Mutations in an antibody Fv designed against a glyoxalase

Target, a glyoxalase from Pseudomonadota: MFSHIALGSNDLARTKIFYDAIMAVQGAEVMDTSKKPDRLMYIHNGQRIILITPINGQPATCANGETLGLAMTSPEQVDAWHKAGTEHGGVTAEDPPGVRHSPMGDMYLAYLRDPDGNKLCAFYKMP

Starting Fv (heavy H: and light L: chains, each numbered sequentially; target residues take no prefix): VH: QVQLVQSGAEVKKPGASVKVSCKAFGYTFTDYKMHWVRQAPGQGLEWVGWIIPKYGFSNYAQKFQGRVTMTRDTSISTAYMELSRLRSDDTAVYYCARFVSFWLRFDIWGQGTMVTVSS VL: DIQMTQSPSSVSASVGDRVTIACRASESVEDFLNWYQQRPGKAPQLLIYAADTLYSGVPSRFSGSGSGTDFTLTINSLQPEDFATYYCQQTFPVPYTFGGGTKLEIK

Computed backbone of the complex, before any changes:
Amino acid sequence: MFSHIALGSNDLARTKIFYDAIMAVQGAEVMDTSKKPDRLMYIHNGQRIILITPINGQPATCANGETLGLAMTSPEQVDAWHKAGTEHGGVTAEDPPGVRHSPMGDMYLAYLRDPDGNKLCAFYKMP
Amino acid sequence: QVQLVQSGAEVKKPGASVKVSCKAFGYTFTDYKMHWVRQAPGQGLEWVGWIIPKYGFSNYAQKFQGRVTMTRDTSISTAYMELSRLRSDDTAVYYCARFVSFWLRFDIWGQGTMVTVSS
Amino acid sequence: DIQMTQSPSSVSASVGDRVTIACRASESVEDFLNWYQQRPGKAPQLLIYAADTLYSGVPSRFSGSGSGTDFTLTINSLQPEDFATYYCQQTFPVPYTFGGGTKLEIK
């Protein structure tokens, strides 16, 4: 569905510490951006996440109500993702990692905010 | 010297399971994903899935989901692939391959493990 | 899934010849296209990655080109050791798919 998602960063060095850690748990690949130092890029399953300093020179902001969902393969991967994020400059958002019940079935979720406030969710659809 | 050494050939009956091992030498096992690829006799190559040795998390091709399990033992730098409920069309050489994240490629392959499924 | 189509499926050639092998993806894979050589009874070996980048230790008579959906492997001045089967592979989305192979035989 998506080719890429771009999120704002106010400090790419800080952002790299956080995203390298959580993307390693995901199994996403770090792309070489040495020729475009205003961004970081990760690729997973043909889809990209880009962390970029805003082109207009203004501080990066995040939209209230936006959440980027990342598909996981197990509850253990969701937990590892959340741990890696909180150890590397992220903050827990919403409830702690765990099962969520819905009419569409059970899900195992965790939420983080990255160092710039962007909200992320690790998602596993339970069998 | 960087190499991957796989376990020996296996002969199995339909319905059984097989577990193939892949031992890494000459590099830090936990720094690279390990992929599994198979090749039926006289046929091309088919991707089975990958494992992240550092964490033990895996991703499988849809056609193997529910029948394949990939594991590892980091203390002996060894990856495993187990395929259950074997069918005759699972007869193939199974390869492990080291994955390099820079431009996403398989740079080092194991020698292959022949798995034969016959009545 | 992205289908990878190689052509020709086989080719006969002589030592010293120039051979061109085509690979087509059913959807764009950008430059995430690899080429492997497989000798009989052996594991595949990486030749080219990122569509056009020679892997370390691979002779300069091998070259790759293309982007998106259409890719080419070229072997200049064939040597006896080049008679093998060649596979392309995309590594853009999973499942990582391979072409059907091109068998290069001595004439």

All structures and effects here come from a prediction model rather than measurement, and real binding may differ.

1. In simulations of the complex, the H:lysine 33 to threonine mutant is predicted to bind far less favorably than the starting design. In CDR-H1, H:Lys33 lies against Gly27, hydrogen-bonds to its backbone and forms a salt bridge with Glu29. The mutant cannot be placed reliably, probably because short, neutral threonine offers neither that reach nor that charge.

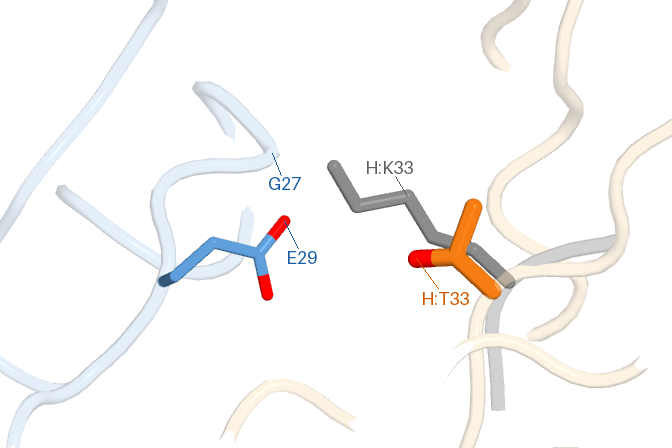
H:lysine 33 to threonine beside Gly27 and Glu29, with the old side chain gray, the new one orange and target residues blue. Throughout, dashed lines are the polar contacts of just the one model drawn; the discussion ignores those that don't recur across predictions.

2. In this binder, H:leucine 104 to aspartate is predicted to reduce binding sharply. H:Leu104, in CDR-H3, rests against Glu29. No dependable pose emerges for the mutant, but repulsion between neighboring carboxylates is a likely cause.

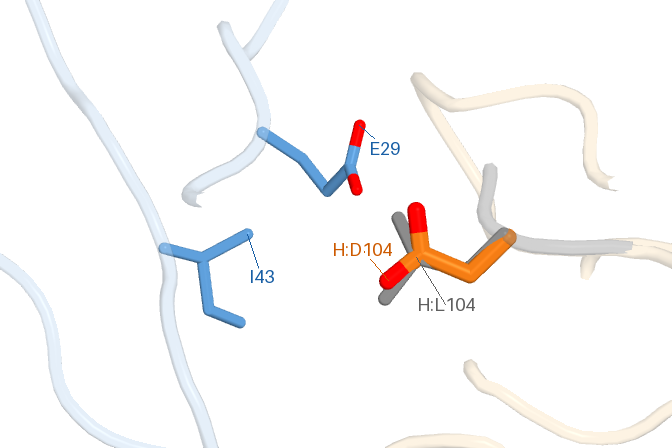
H:leucine 104 to aspartate, laid onto the earlier design's pose, near Glu29 and Ile43.

3. The computed effect of H:isoleucine 52 to threonine with L:proline 93 to isoleucine is strongly detrimental. H:Ile52 in CDR-H2 covers Gly27, while L:Pro93 in CDR-L3 only grazes Asn45 and Gly46. Losing nonpolar cover over the glycine could matter, but the mutant's placement is uncertain and the two effects are not separated.

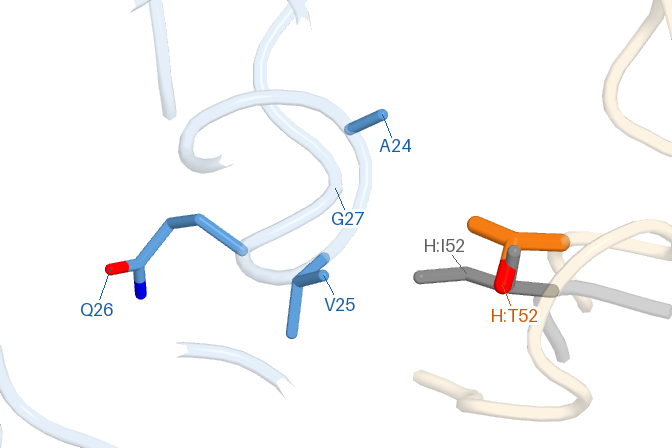
H:isoleucine 52 to threonine beside Ala24, Val25, Gln26 and Gly27.

4. With L:phenylalanine 92 to asparagine, predicted binding weakens greatly. L:Phe92 in CDR-L3 contacts Ile43 and Gly46, and its backbone hydrogen-bonds to that of Gly46. The mutant has no convincing pose, suggesting that a small polar amide suits this patch poorly.

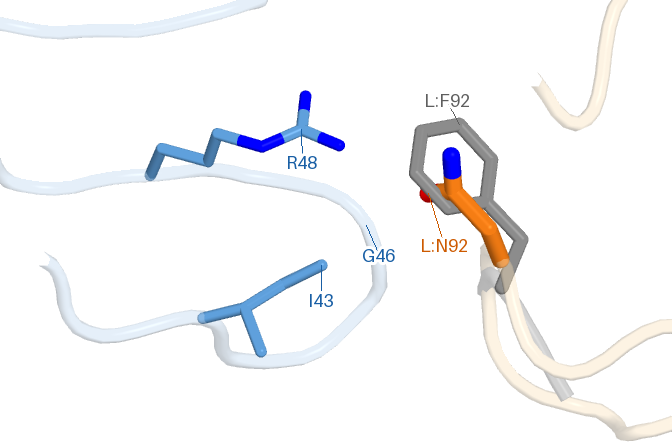
L:phenylalanine 92 to asparagine near Ile43, Gly46 and Arg48.

5. In the modelled complex, the H:tyrosine 55 to lysine mutant is expected to bind much less favorably than the start, which is still the current lead. H:Tyr55 in CDR-H2 leans on Val25 in a target helix. A flexible, charged side chain presumably replaces that ring poorly, though its position cannot be established.

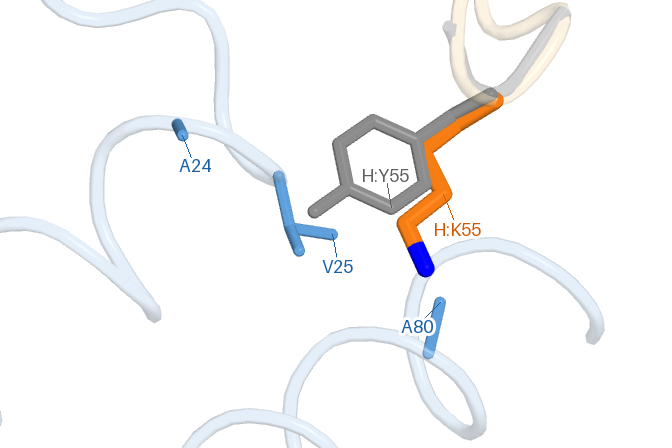
H:tyrosine 55 to lysine, laid onto the earlier design's pose, near Ala24, Val25 and Ala80.

6. Mutating L:phenylalanine 92 to leucine and L:proline 93 to isoleucine is predicted to boost binding greatly. L:Leu92 gives up Ile43 but keeps both the packing and the backbone hydrogen bond with Gly46, and L:Ile93 settles against Asn45, which proline only brushed. In CDR-H3, H:Ser101 trades packing against Glu29 for a hydrogen bond to it, and H:Phe102 gains Val30 and Met31. The pair may let the interface reseat, though neither mutation can take sole credit. Both carry forward in the current lead.

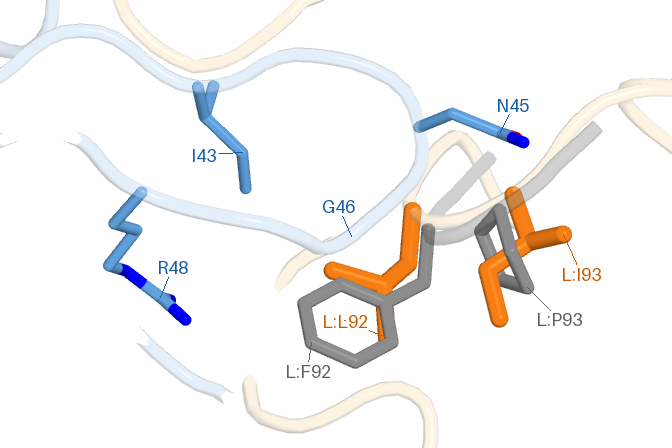
L:phenylalanine 92 to leucine and L:proline 93 to isoleucine, with Ile43, Asn45, Gly46 and Arg48.

7. The expected effect of H:lysine 33 to asparagine with H:phenylalanine 102 to methionine is detrimental. H:Asn33 scarcely reaches Gly27 and loses the hydrogen bond and salt bridge, while H:Met102 keeps Asp32 but loses Val30 and Met31. The H:Ser101 bond to Glu29 and a contact between H:Leu104 and Ile43 also go. H:Trp50 now meets Gly27, apparently too little to compensate.

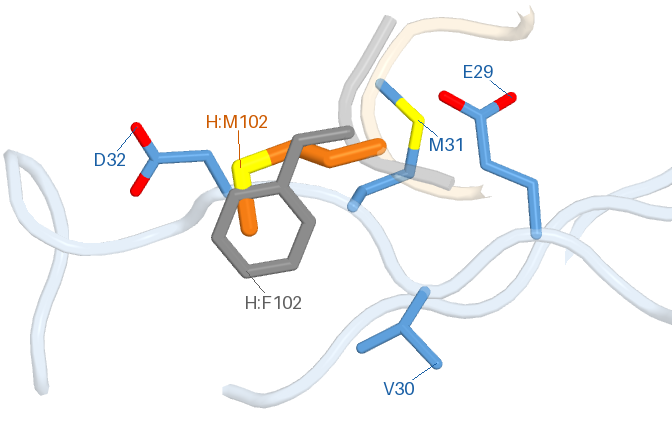
H:phenylalanine 102 to methionine beside Glu29, Val30, Met31 and Asp32.

8. With H:isoleucine 52 to proline and L:phenylalanine 32 to tryptophan, modelled binding falls steeply. In the current lead, H:Ile52 covers Gly27, and L:Phe32 in CDR-L1 sits against Met31 and Ile43. Proline could distort its loop and tryptophan could crowd that hydrophobic patch, but without a trustworthy pose both remain conjecture.

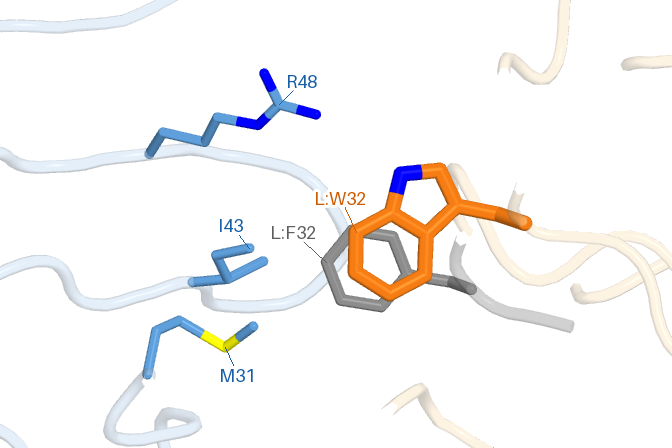
L:phenylalanine 32 to tryptophan near Met31, Ile43 and Arg48.

9. In simulations, the H:phenylalanine 102 to glycine mutant is predicted to bind more favorably than the current lead. The ring's contacts with Val30, Met31 and Asp32 give way to a hydrogen bond between the backbones of H:Gly102 and Val30. H:Ser101 reverts from hydrogen bonding to packing against Glu29, and H:Leu104 leaves Ile43. Glycine probably lets the two main chains approach more closely. This mutant becomes the current lead.

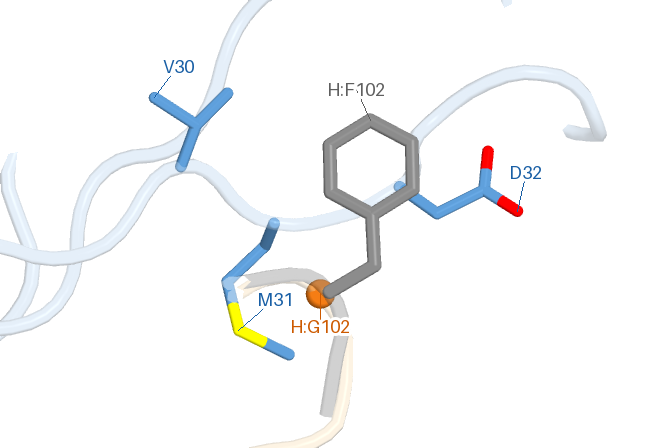
H:phenylalanine 102 to glycine beside Val30, Met31 and Asp32.

10. Mutating H:tyrosine 55 to asparagine and L:phenylalanine 32 to tyrosine is expected to reduce binding severely. In the current lead, H:Tyr55 spans Ala24, Val25 and Ala80, and L:Phe32 touches Met31 and Ile43. Both mutations bring more polarity to nonpolar surfaces, so either might explain why no reliable pose is found.

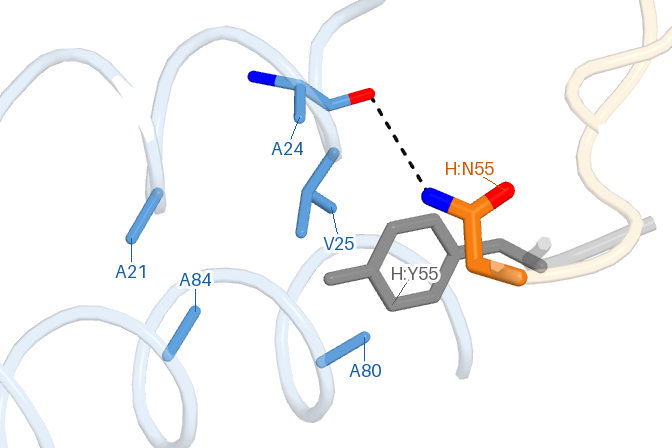
H:tyrosine 55 to asparagine among Ala21, Ala24, Val25, Ala80 and Ala84.

11. The predicted effect of H:phenylalanine 57 to tyrosine with L:phenylalanine 32 to tyrosine is very unfavorable. H:Phe57 in CDR-H2 nestles against the helical residues Val25, Glu76, Gln77 and Ala80, while L:Phe32 covers Met31 and Ile43. Each ring gains only a hydroxyl, which may be costly to bury, but the mutant's geometry is too uncertain to say where.

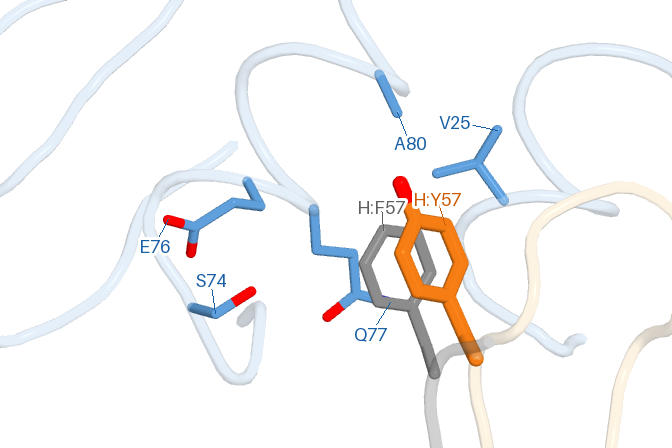
H:phenylalanine 57 to tyrosine near Val25, Ser74, Glu76, Gln77 and Ala80.

12. With H:lysine 33 to isoleucine and H:tyrosine 55 to phenylalanine, computed binding weakens. H:Ile33 still lies against Gly27 but makes neither the hydrogen bond nor the Glu29 salt bridge. H:Phe55 keeps Ala24 and Val25 and loses Ala80. The retained packing may limit the damage, and either mutation could account for the decline.

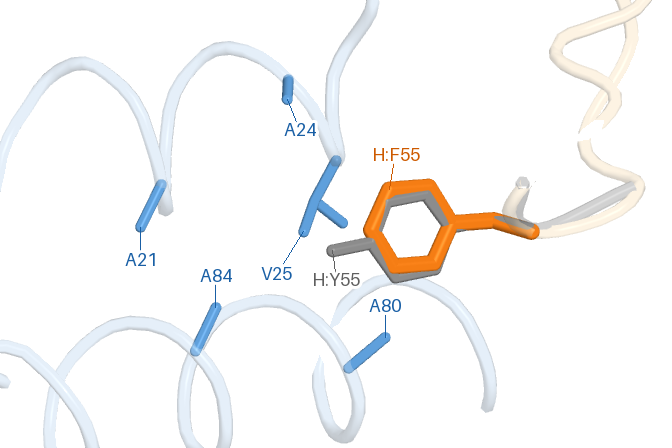
H:tyrosine 55 to phenylalanine among Ala21, Ala24, Val25, Ala80 and Ala84.

13. In the modelled complex, the mutant combining H:isoleucine 52 to serine and L:glutamate 30 to lysine is expected to bind far less favorably than the current lead. H:Ser52 makes no lasting contact, and H:Trp50 picks up Gly27. In CDR-L1, the salt bridge from L:Glu30 to Arg48 is replaced by two positive charges close together. Lost packing and repulsion plausibly both contribute.

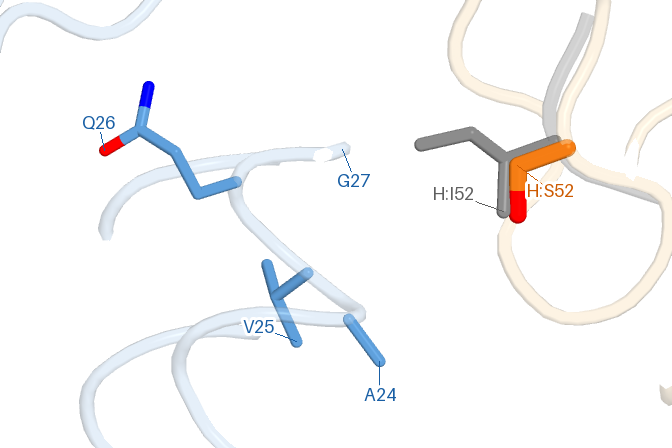
H:isoleucine 52 to serine beside Ala24, Val25, Gln26 and Gly27.

14. Mutating H:phenylalanine 57 to tyrosine and H:serine 101 to tyrosine is predicted to reduce binding greatly. H:Phe57 fits against the target helices and H:Ser101 against Glu29, so either site may lack room for more atoms. The mutant cannot be positioned with confidence. Both mutants containing H:Tyr57 fare badly, but neither isolates it.

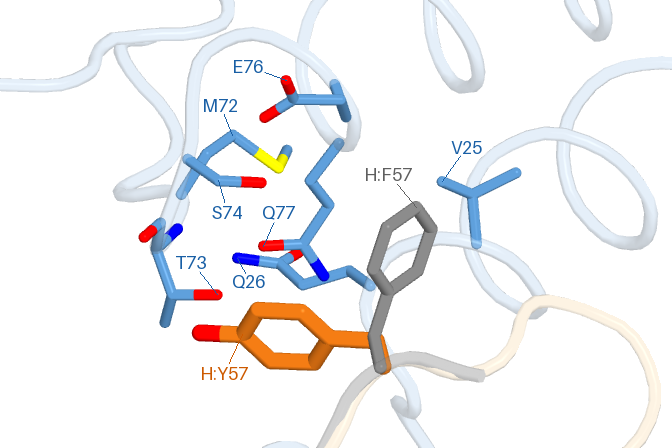
H:phenylalanine 57 to tyrosine, laid onto the earlier design's pose, near Val25, Gln26, Met72, Thr73, Ser74, Glu76 and Gln77.

15. The computed effect of H:glycine 102 to leucine on binding is detrimental. H:Leu102 reaches Asp32 but forfeits the backbone hydrogen bond to Val30. This single mutation supports the inference that close backbone approach is worth more here than side-chain packing.

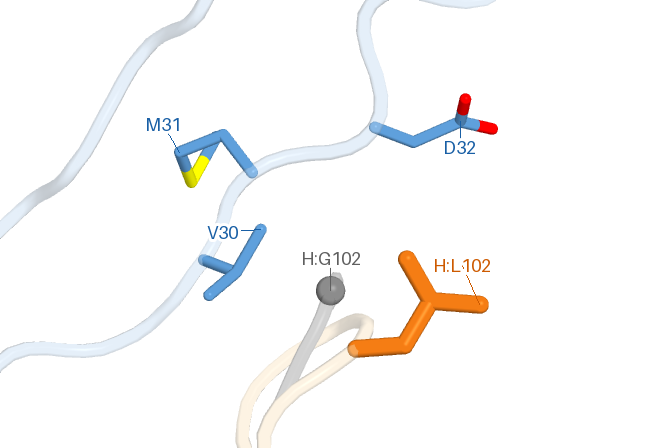
H:glycine 102 to leucine beside Val30, Met31 and Asp32.

16. With L:isoleucine 93 to threonine, predicted binding holds about steady. Threonine rests against Asn45 as isoleucine does, suggesting that either beta-branched side chain serves at this polar neighbor. The current lead keeps L:Ile93.

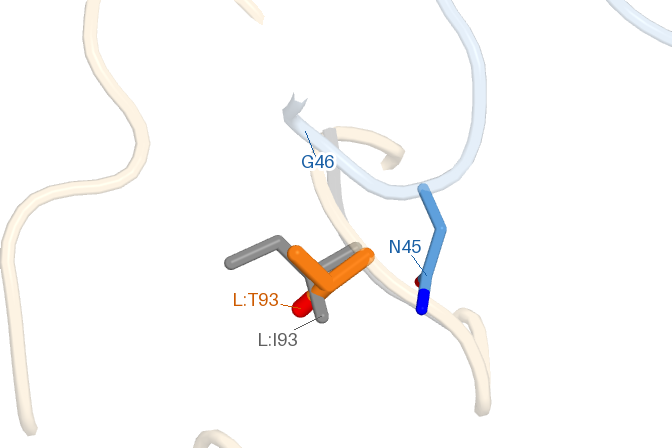
L:isoleucine 93 to threonine near Asn45 and Gly46.

17. In simulations, the mutant combining H:glycine 102 to isoleucine and L:valine 94 to lysine is predicted to bind less favorably than the current lead. H:Ile102 merely skims Val30 and Asp32, without the backbone bond. In CDR-L3, L:Lys94 keeps valine's backbone hydrogen bond to Asn45 and adds packing there. The heavy-chain mutation is the likelier cause, although it is not tested alone.

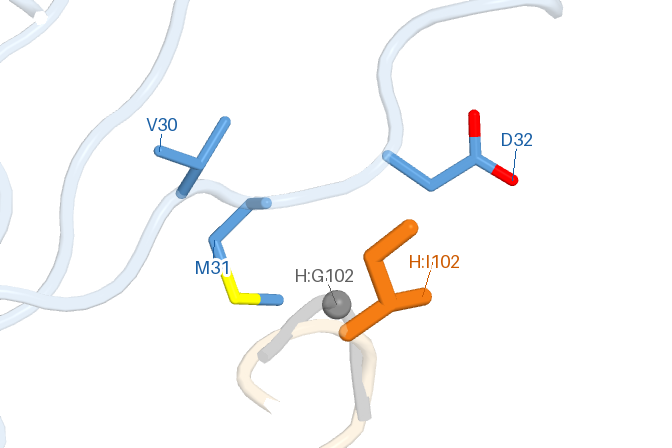
H:glycine 102 to isoleucine beside Val30, Met31 and Asp32.

The best design overall is mutant 9, which carries L:Leu92, L:Ile93 and H:Gly102. It is predicted to bind far better than the start, with moderate confidence in the modelled interface.

Its sequence: VH: QVQLVQSGAEVKKPGASVKVSCKAFGYTFTDYKMHWVRQAPGQGLEWVGWIIPKYGFSNYAQKFQGRVTMTRDTSISTAYMELSRLRSDDTAVYYCARFVSGWLRFDIWGQGTMVTVSS VL: DIQMTQSPSSVSASVGDRVTIACRASESVEDFLNWYQQRPGKAPQLLIYAADTLYSGVPSRFSGSGSGTDFTLTINSLQPEDFATYYCQQTLIVPYTFGGGTKLEIK

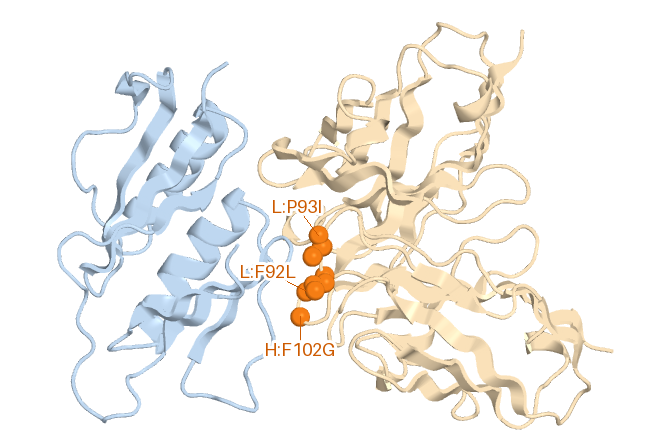
The whole final complex, with the target pale blue, the binder pale orange and side chains that differ from the start as orange spheres.

Against this target, the predictions favor complementary charges at two places: H:Lys33, long enough to engage both Glu29 and the Gly27 backbone, and L:Glu30 opposite Arg48. They also favor keeping the nonpolar cover, with H:Ile52 over Gly27, the rings of H:Tyr55 and H:Phe57 on the helices around Val25 and Ala80, and L:Phe32 on Met31 and Ile43. Several of these preferences rest only on double mutants.

In CDR-H3, H:Phe99, H:Ser101 and H:Leu104 flank Glu29, while H:Gly102 pairs with the Val30 backbone. In CDR-L3, the favored arrangement has hydrophobic L:Leu92 beside isoleucine or threonine at L:93, with the backbones of L:Leu92 and L:Val94 bonding to Gly46 and Asn45, respectively. The predictions argue against an acid beside Glu29, a base beside Arg48, more polar replacements on the hydrophobic patches, and a bulky side chain at H:102.